The target is plastocyanin from Gammaproteobacteria.

Target sequence: MIRETLRWALLAAPLLLGGHAVAGQTVEVAIVKFAFTPAELTIKAGDTVRWVNKEKRQYHSVWFEQQGEPEPPYFFPGESVERTFDTAGEFPYRCGPHPMMRGVIRVE

Starting nanobody binder, numbered sequentially: QVQLQESGGGLVQAGGSLRLSCAASERLSSIYRMGWYRQAPGKEREFVATISSGGSTNYADSVKGRFTISRDNAKNTVYLQMNSLKPEDTAVYYCAAFEIIDPEIYDYWGQGTQVTVSS

The two are predicted to dock like this:
């Protein structure tokens, strides 16, 4: 869901503008050649990350193992999953089947 | 080995609907993931939709809201309901099945069924 940004620079007609919260954005991470691209991604709280498996014949997963989460279901070619991040922090993750595949989501 | 047979393709005018079927030789509950991929002439095969053994679905952005994947375990069949068809949906549609026999993944494909959408 996307919501428009409320900007304080619109001082000339403040009463004519309804309050609009900025809708979270969806930012893509591609999974190809055994890599998360980009491997490091900075987003704002409320944003959603969408991982897309762009391999032709390989499955992967996005596993937030260091946060104590169980290994999630696998991605097959063309599939995607999304996760919304509401809390500021650092969220490192890895692929389950391929432990050298690593990434981090930095939420501001 | 999983054998897959597609049916339901054909010629349809833009805006029309088709329903594809894929019959599997094994119980659907034993297959980790099934779905549909398509290939237009001169293009790489692309993802359309998948359904897991647990019923979770995944769709390509280009078909979301128009296509619906479903399954009928009693008939060992996965369906693709295609509504609001566009000429760019013209392709050979392949049923796919994925099995994991740890540590290996096995993919199985049908022969394909032609979908042609005329403007």
């Amino acid at each position: 869901m996307i919501r428009e940004t409320l900007r304080w620079a619109l001082l000339a007609a403040p009463l004519l503008l309804g309050g609009h919260a900025v809708a979270g954005q969806t930012v893509e991470v591609a999974i190809v050649k055994f890599a998360f691209t980009p491997a490091e991604l900075t987003i704002k709280a409320g944003d959603t990350v969408r991982w897309v498996n762009k391999e032709k014949r390989q499955y992967h997963s996005v596993w937030f193992e260091q946060q104590g989460e169980p290994e999630p279901p696998y991605f097959f070619p063309g599939e995607s999953v999304e996760r919304t991040f509401d809390t500021a922090g650092e969220f490192p993750y890895r692929c389950g089947p391929h432990p050298m595949m690593r990434g981090v989501i930095r939420v501001e | 080995q999983v054998q897959l047979q597609e049916s339901g393709g054909g010629l349809v005018q833009a805006g029309g609907s088709l329903r594809l079927s894929c019959a599997a030789s094994e119980r659907l509950s034993s297959i980790y993931r099934m779905g549909w991929y398509r290939q237009a002439p001169g293009k790489e095969r692309e993802f359309v939709a998948t359904i897991s053994s647990g019923g979770s679905t995944n769709y390509a952005d280009s078909v979301k809201g128009r296509f619906t994947i479903s399954r009928d375990n009693a008939k060992n069949t996965v369906y693709l309901q295609m509504n609001s068809l566009k000429p760019e949906d013209t392709a050979v549609y392949y049923c796919a099945a994925f099995e994991i026999i740890d540590p290996e993944i096995y993919d199985y494909w049908g022969q394909g069924t032609q979908v042609t959408v005329s403007s």

All structures and binding effects here are computed and have not been tested experimentally.

Problem: How does P103G/I105L alter the binder's interaction with the target?

Solution: The predicted interaction is enhanced, making this candidate the running best. In CDR3, P103 only grazes target Y59, whereas G103 hydrogen-bonds to it through the backbone, perhaps helped by glycine's flexibility. L105 keeps isoleucine's contacts with target Y59 and F76 and also reaches R57. Either mutation could account for the gain.

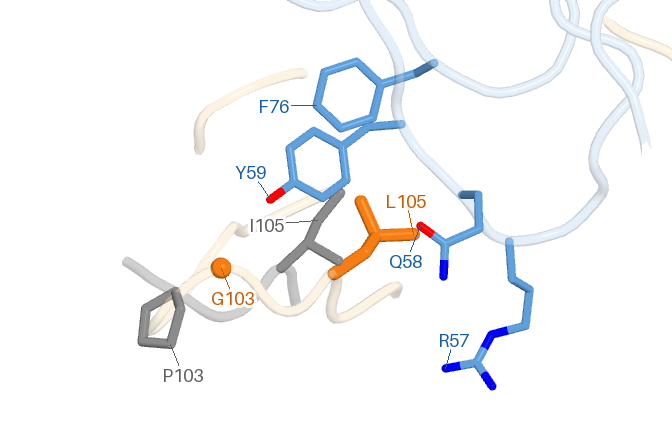
I105L and P103G near target R57, Y59 and F76, with old side chains gray, new ones orange and target residues blue. Throughout, dashed lines are the polar contacts of just the one model drawn; a bond that most other predictions lack is treated as absent in the text.

Problem: What consequence does T57W/F98P have for binding?

Solution: Modeled binding becomes much weaker. W57 in CDR2 finds no stable partner, while proline at CDR3 position 98 touches target F76 but loses P77. The salt bridge from binder D107 to target R57 also disappears, suggesting a wider disturbance of the loop.

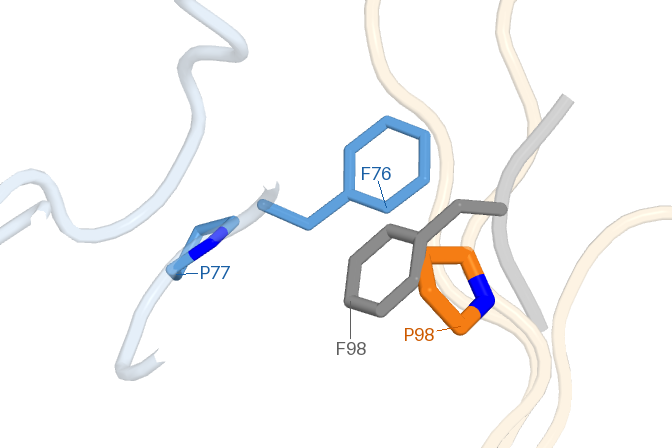
F98P beside target F76 and P77.

Problem: Could you tell me whether R33Y/G103N is likely to hurt the interaction?

Solution: Yes, it is predicted to hurt badly, and the binder cannot be placed reliably. In the running best, R33 in CDR1 forms a salt bridge with target E79, hydrogen-bonds to the Y74 backbone and rests on F76. Tyrosine lacks the charge for that bridge, and N103 may disturb the backbone bond to target Y59.

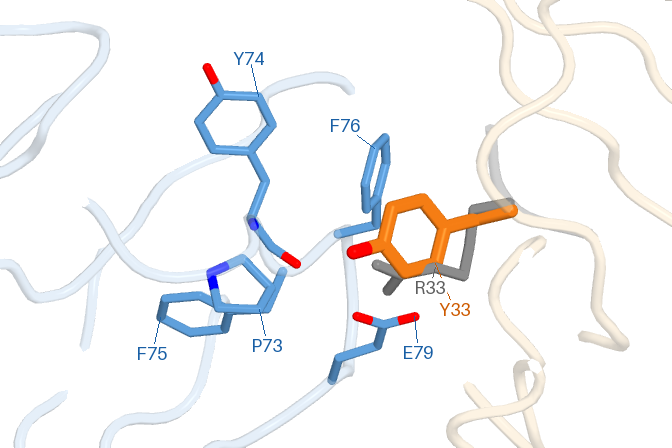
R33Y overlaid on the running best's pose, near target Y74, F76 and E79.

Problem: After Y32I/N58S/F98V, does the binder attach better?

Solution: No, it is expected to attach far less well, with no dependable pose. Two binder rings are removed: Y32, which lies against target Y74 and F76, and F98, which covers F76 and P77. Serine may also be too short to keep N58's hydrogen bond to the target S80 backbone.

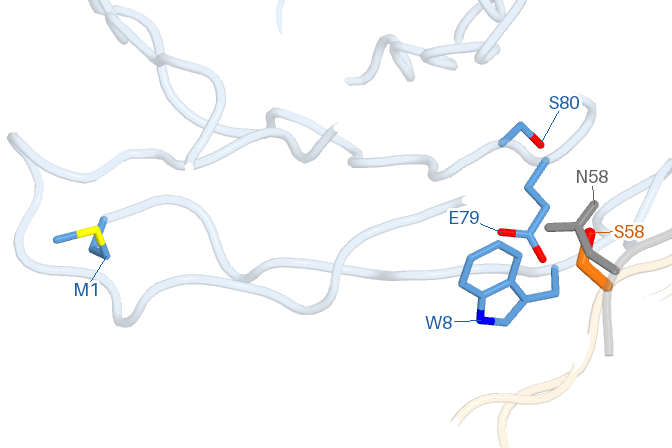
N58S near target E79 and S80.

Problem: Is Y32F/T50F predicted to bind more strongly?

Solution: No, it is predicted to bind much more weakly, in a different pose. F32 still meets target Y74 and F76. In CDR2, however, T50's hydrogen bond to target E79 is lost, and F50 contacts target P73 instead. A bulky ring probably suits this polar spot poorly.

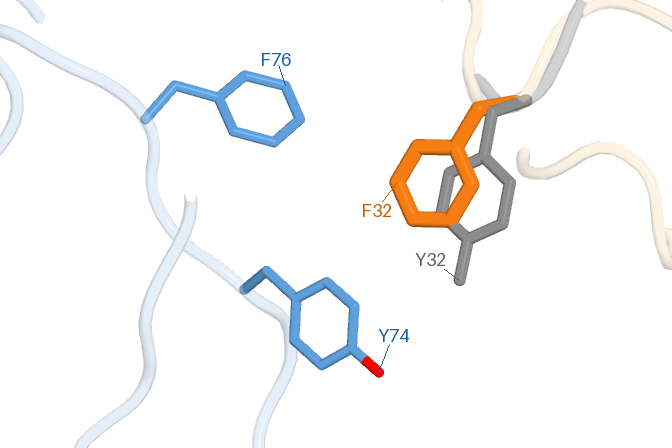
Y32F near target Y74 and F76, with the old binder overlaid on the new pose.

Problem: Is binding impaired by F98R/D107S?

Solution: Yes, predicted binding is severely impaired. R98 retains contact with target F76 and P77 and adds a hydrogen bond to the K56 backbone. That apparently cannot offset the losses: S107 gives up CDR3's salt bridge to target R57, and binder Y32 leaves target Y74 and F76.

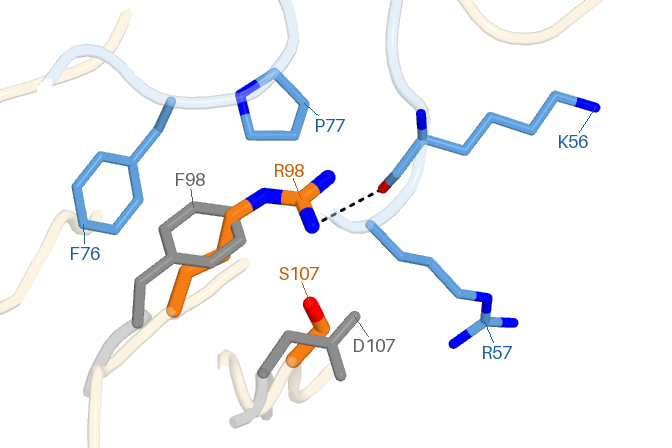
F98R and D107S with target K56, R57, F76 and P77.

Problem: How does F98V/I100L/G103M change the interaction?

Solution: The computed interaction is greatly diminished, and no pose is trustworthy. All three mutations fall on CDR3 contact residues, including I100, which meets target Y59, Y74 and F76. A smaller residue at 98, different branching at 100 or reduced flexibility at 103 could each spoil the fit.

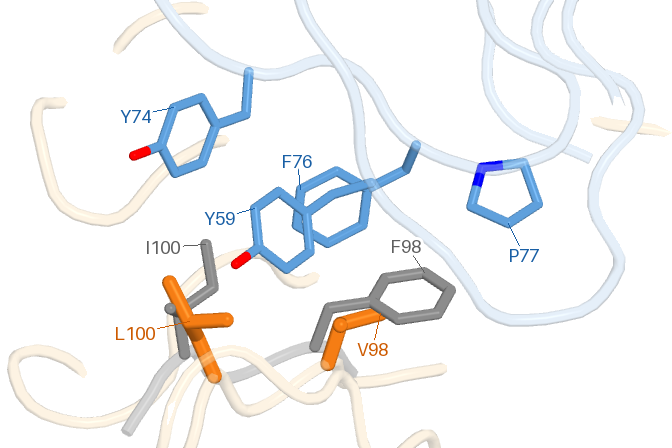
I100L and F98V among target Y59, Y74, F76 and P77.

Problem: What does R33Q/D107S do to binding?

Solution: Predicted binding becomes far weaker, leaving the binder's placement uncertain. Neutral residues replace the charged partners of target E79 and R57, which suggests that polarity alone cannot substitute for this pair of salt bridges.

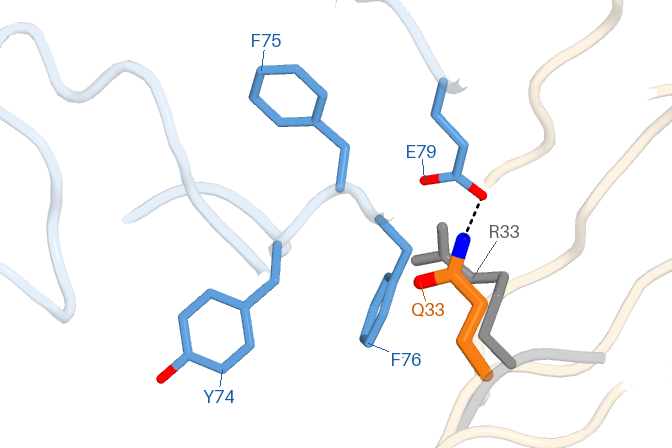
R33Q near target Y74, F76 and E79.

Problem: Would you expect Y32D/N58D to hurt the interaction?

Solution: No, it is predicted to help, and this candidate becomes the running best. D32 in CDR1 keeps contact with target F76 but loses Y74. D58 in CDR2 preserves the hydrogen bond to the target S80 backbone while bringing a negative charge close to E79. These contacts do not explain the gain.

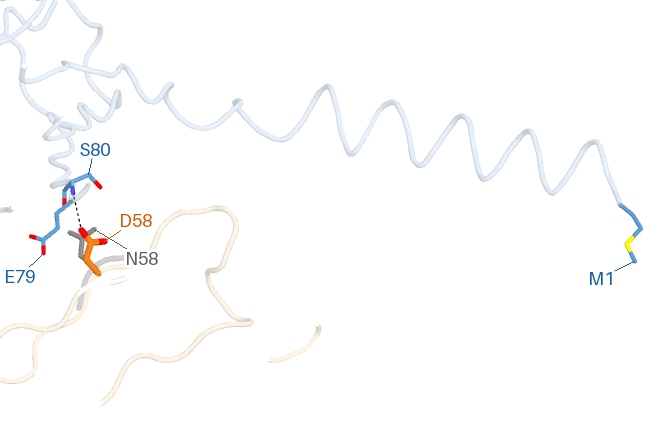
N58D beside target E79 and S80.

Problem: Could you say whether the binder attaches better after D58H/I100F/L105D?

Solution: It attaches much less well in the prediction, with no reliable pose. In the running best, L105 nestles against target R57, Q58, Y59 and F76. Aspartate would put a charge against the two aromatic rings, and F100 may crowd the same patch. H58's contribution is unclear.

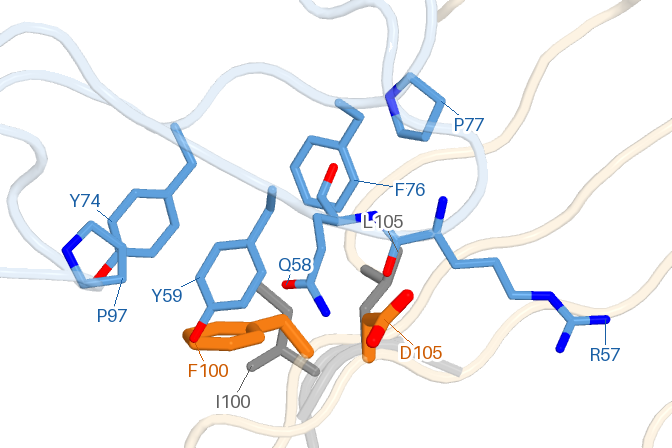
L105D and I100F overlaid on the running best's pose, near target R57, Y59, Y74 and F76.

Problem: Is I100M/G103L predicted to bind more tightly?

Solution: No, its modeled binding is far weaker. M100 touches the same target rings as isoleucine: Y59, Y74 and F76. L103 reaches target P97 but forfeits the backbone hydrogen bond to Y59, a plausible cause, although methionine may also fit less well.

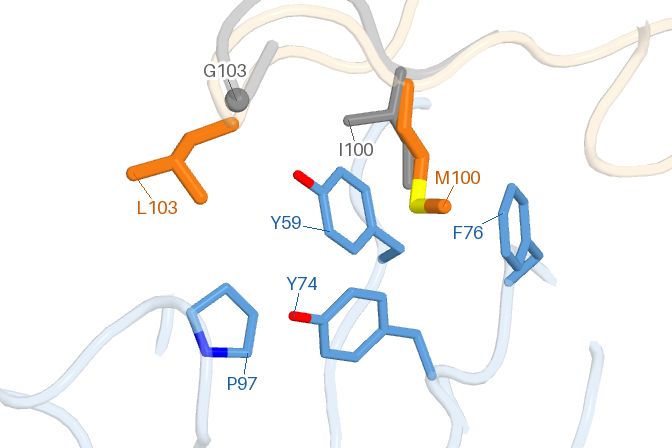
I100M and G103L with target Y59, Y74, F76 and P97.

Problem: Does D32E/F98Y/D107S impair binding?

Solution: Yes, predicted binding falls sharply, and the pose shifts. E32 still touches target F76, and Y98 keeps both F76 and P77. The clearest loss is D107's salt bridge to target R57, which makes serine the leading suspect.

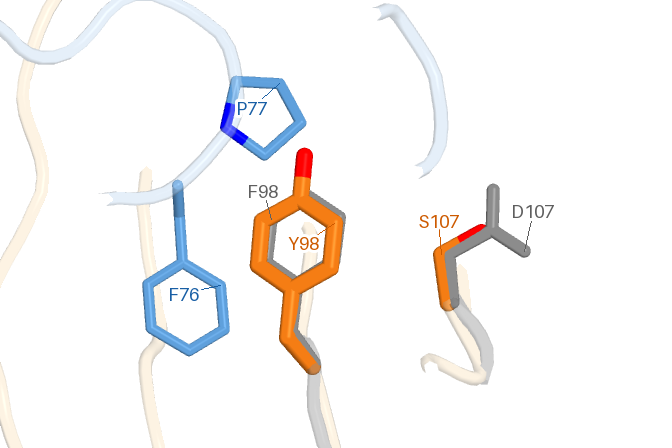
F98Y and D107S with target F76 and P77, the old binder overlaid on the new pose.

Problem: How does R33S/I100P/D107A affect the interaction?

Solution: The modeled interaction is much diminished, and no convincing pose emerges. Serine and alanine cannot form the salt bridges to target E79 and R57, and proline may distort CDR3 where I100 meets the target's aromatic patch.

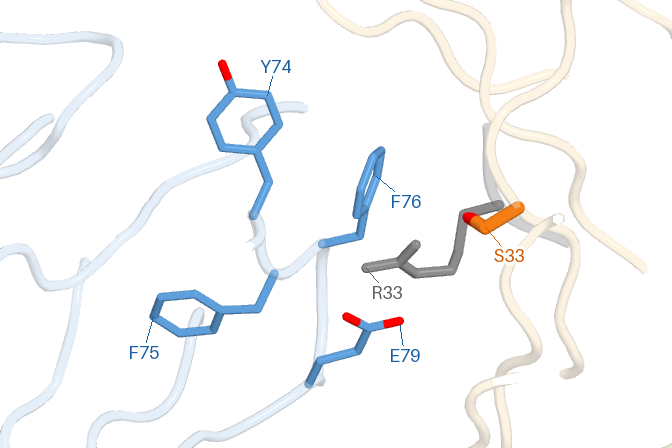
R33S overlaid on the running best's pose, near target Y74, F76 and E79.

Problem: What effect does D58N/F98Y/E99K have on binding?

Solution: Predicted binding becomes stronger, and all three mutations enter the running best. Restoring N58 keeps the bond to the target S80 backbone and may relieve repulsion from E79, although aspartate was part of an earlier gain. Y98 preserves ring contact with target F76 and P77, while CDR3 position 99 has no lasting target contact before or after. No single mutation can be credited.

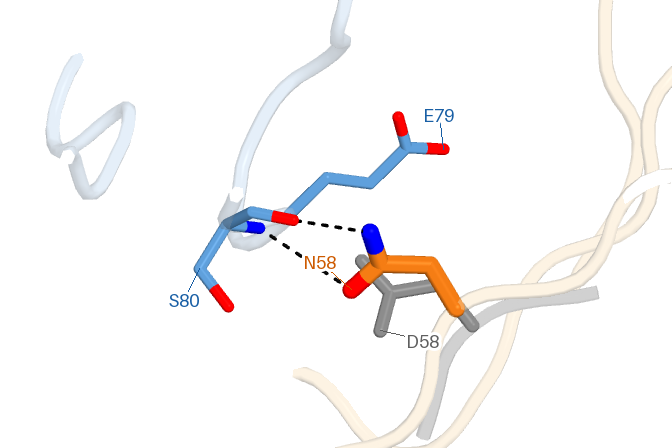
D58N beside target E79 and S80.

Problem: Could you let me know whether Y98N/G103E is likely to hurt?

Solution: Yes, a large loss is predicted, and the pose is unresolved. Asparagine lacks the ring that covers target F76 and P77, while glutamate adds bulk and charge where G103's backbone bonds to target Y59. Either could be costly.

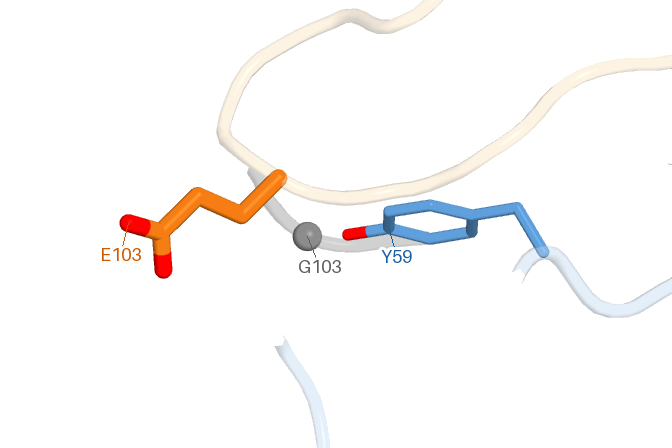
G103E overlaid on the running best's pose, beside target Y59.

Problem: With D32Y/D107E, does the binder attach better than before?

Solution: No, it is expected to attach less well. Y32 regains contact with target Y74 and hydrogen-bonds to its backbone, but E107 only brushes target R57, losing the salt bridge despite keeping the charge. Binder L105 also loses target R57 and P77. Side-chain length may therefore matter at 107.

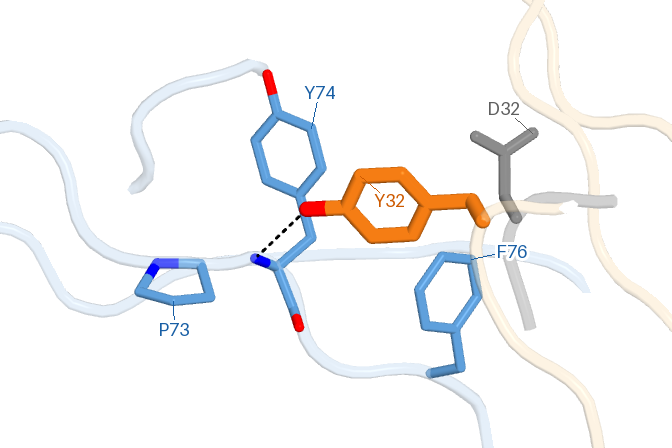
D32Y near target P73, Y74 and F76.

Problem: Is stronger binding predicted for T50G/I100G/E104R?

Solution: No, computed binding is far weaker. The glycines remove T50's hydrogen bond to target E79 and I100's contacts with the aromatic patch, probably leaving gaps. R104 in CDR3 finds no steady partner, and binder G103 loses its bond to target Y59.

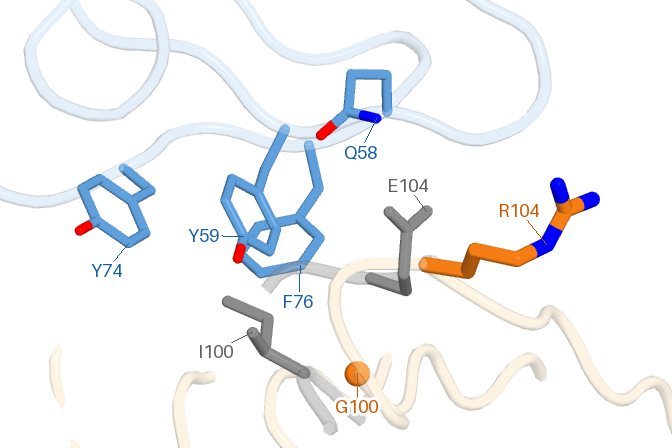
I100G and E104R with target Q58, Y59, Y74 and F76.

Problem: Is binding impaired by Y98V/L105W/D107W?

Solution: Yes, predicted binding is greatly impaired, with no credible placement. Valine removes the ring facing target F76 and P77, W107 cannot form the salt bridge to target R57, and two tryptophans may overcrowd CDR3.

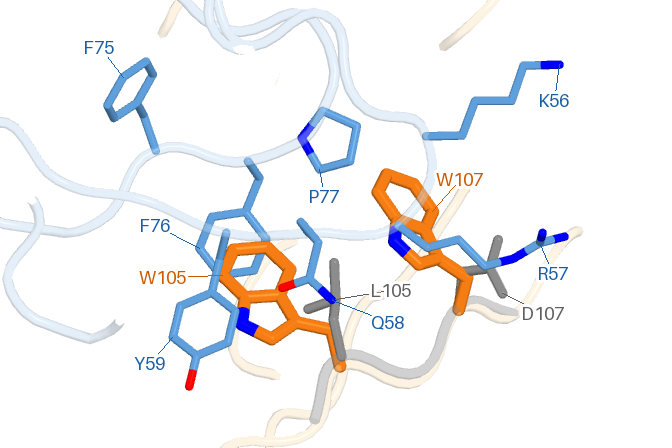
L105W and D107W overlaid on the running best's pose, near target R57, Q58, Y59 and F76.

The overall best carries Y32D/F98Y/E99K/P103G/I105L. It is predicted to bind far better than the start, with a confidently modeled interface.

Final sequence: QVQLQESGGGLVQAGGSLRLSCAASERLSSIDRMGWYRQAPGKEREFVATISSGGSTNYADSVKGRFTISRDNAKNTVYLQMNSLKPEDTAVYYCAAYKIIDGELYDYWGQGTQVTVSS

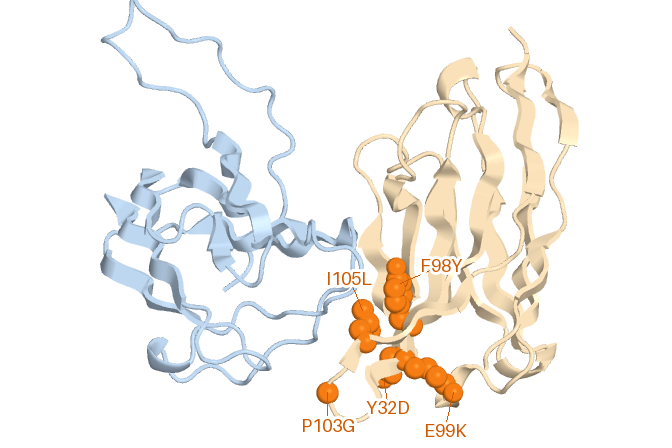
The final complex, with the target pale blue, the binder pale orange and side chains that differ from the start as orange spheres.

The predictions favor a binder that covers the target's Y59, Y74, F76 and P77 with well-fitting side chains: phenylalanine or tyrosine at 98, isoleucine at 100 and leucine at 105, with glycine at 103 for a backbone hydrogen bond. Around this patch, they favor salt bridges from binder R33 to target E79 and from binder D107 to target R57, plus small polar residues, T50 and N58, bonding to target E79 and S80. Binder position 32 need not be aromatic.

Because the mutations here always come in groups, each preference is an inference. The predictions disfavor neutralizing those salt bridges, lengthening D107, removing the ring at 98, reshaping I100, replacing T50 with a ring or glycine, giving 103 a side chain, or putting aspartate or tryptophan at 105.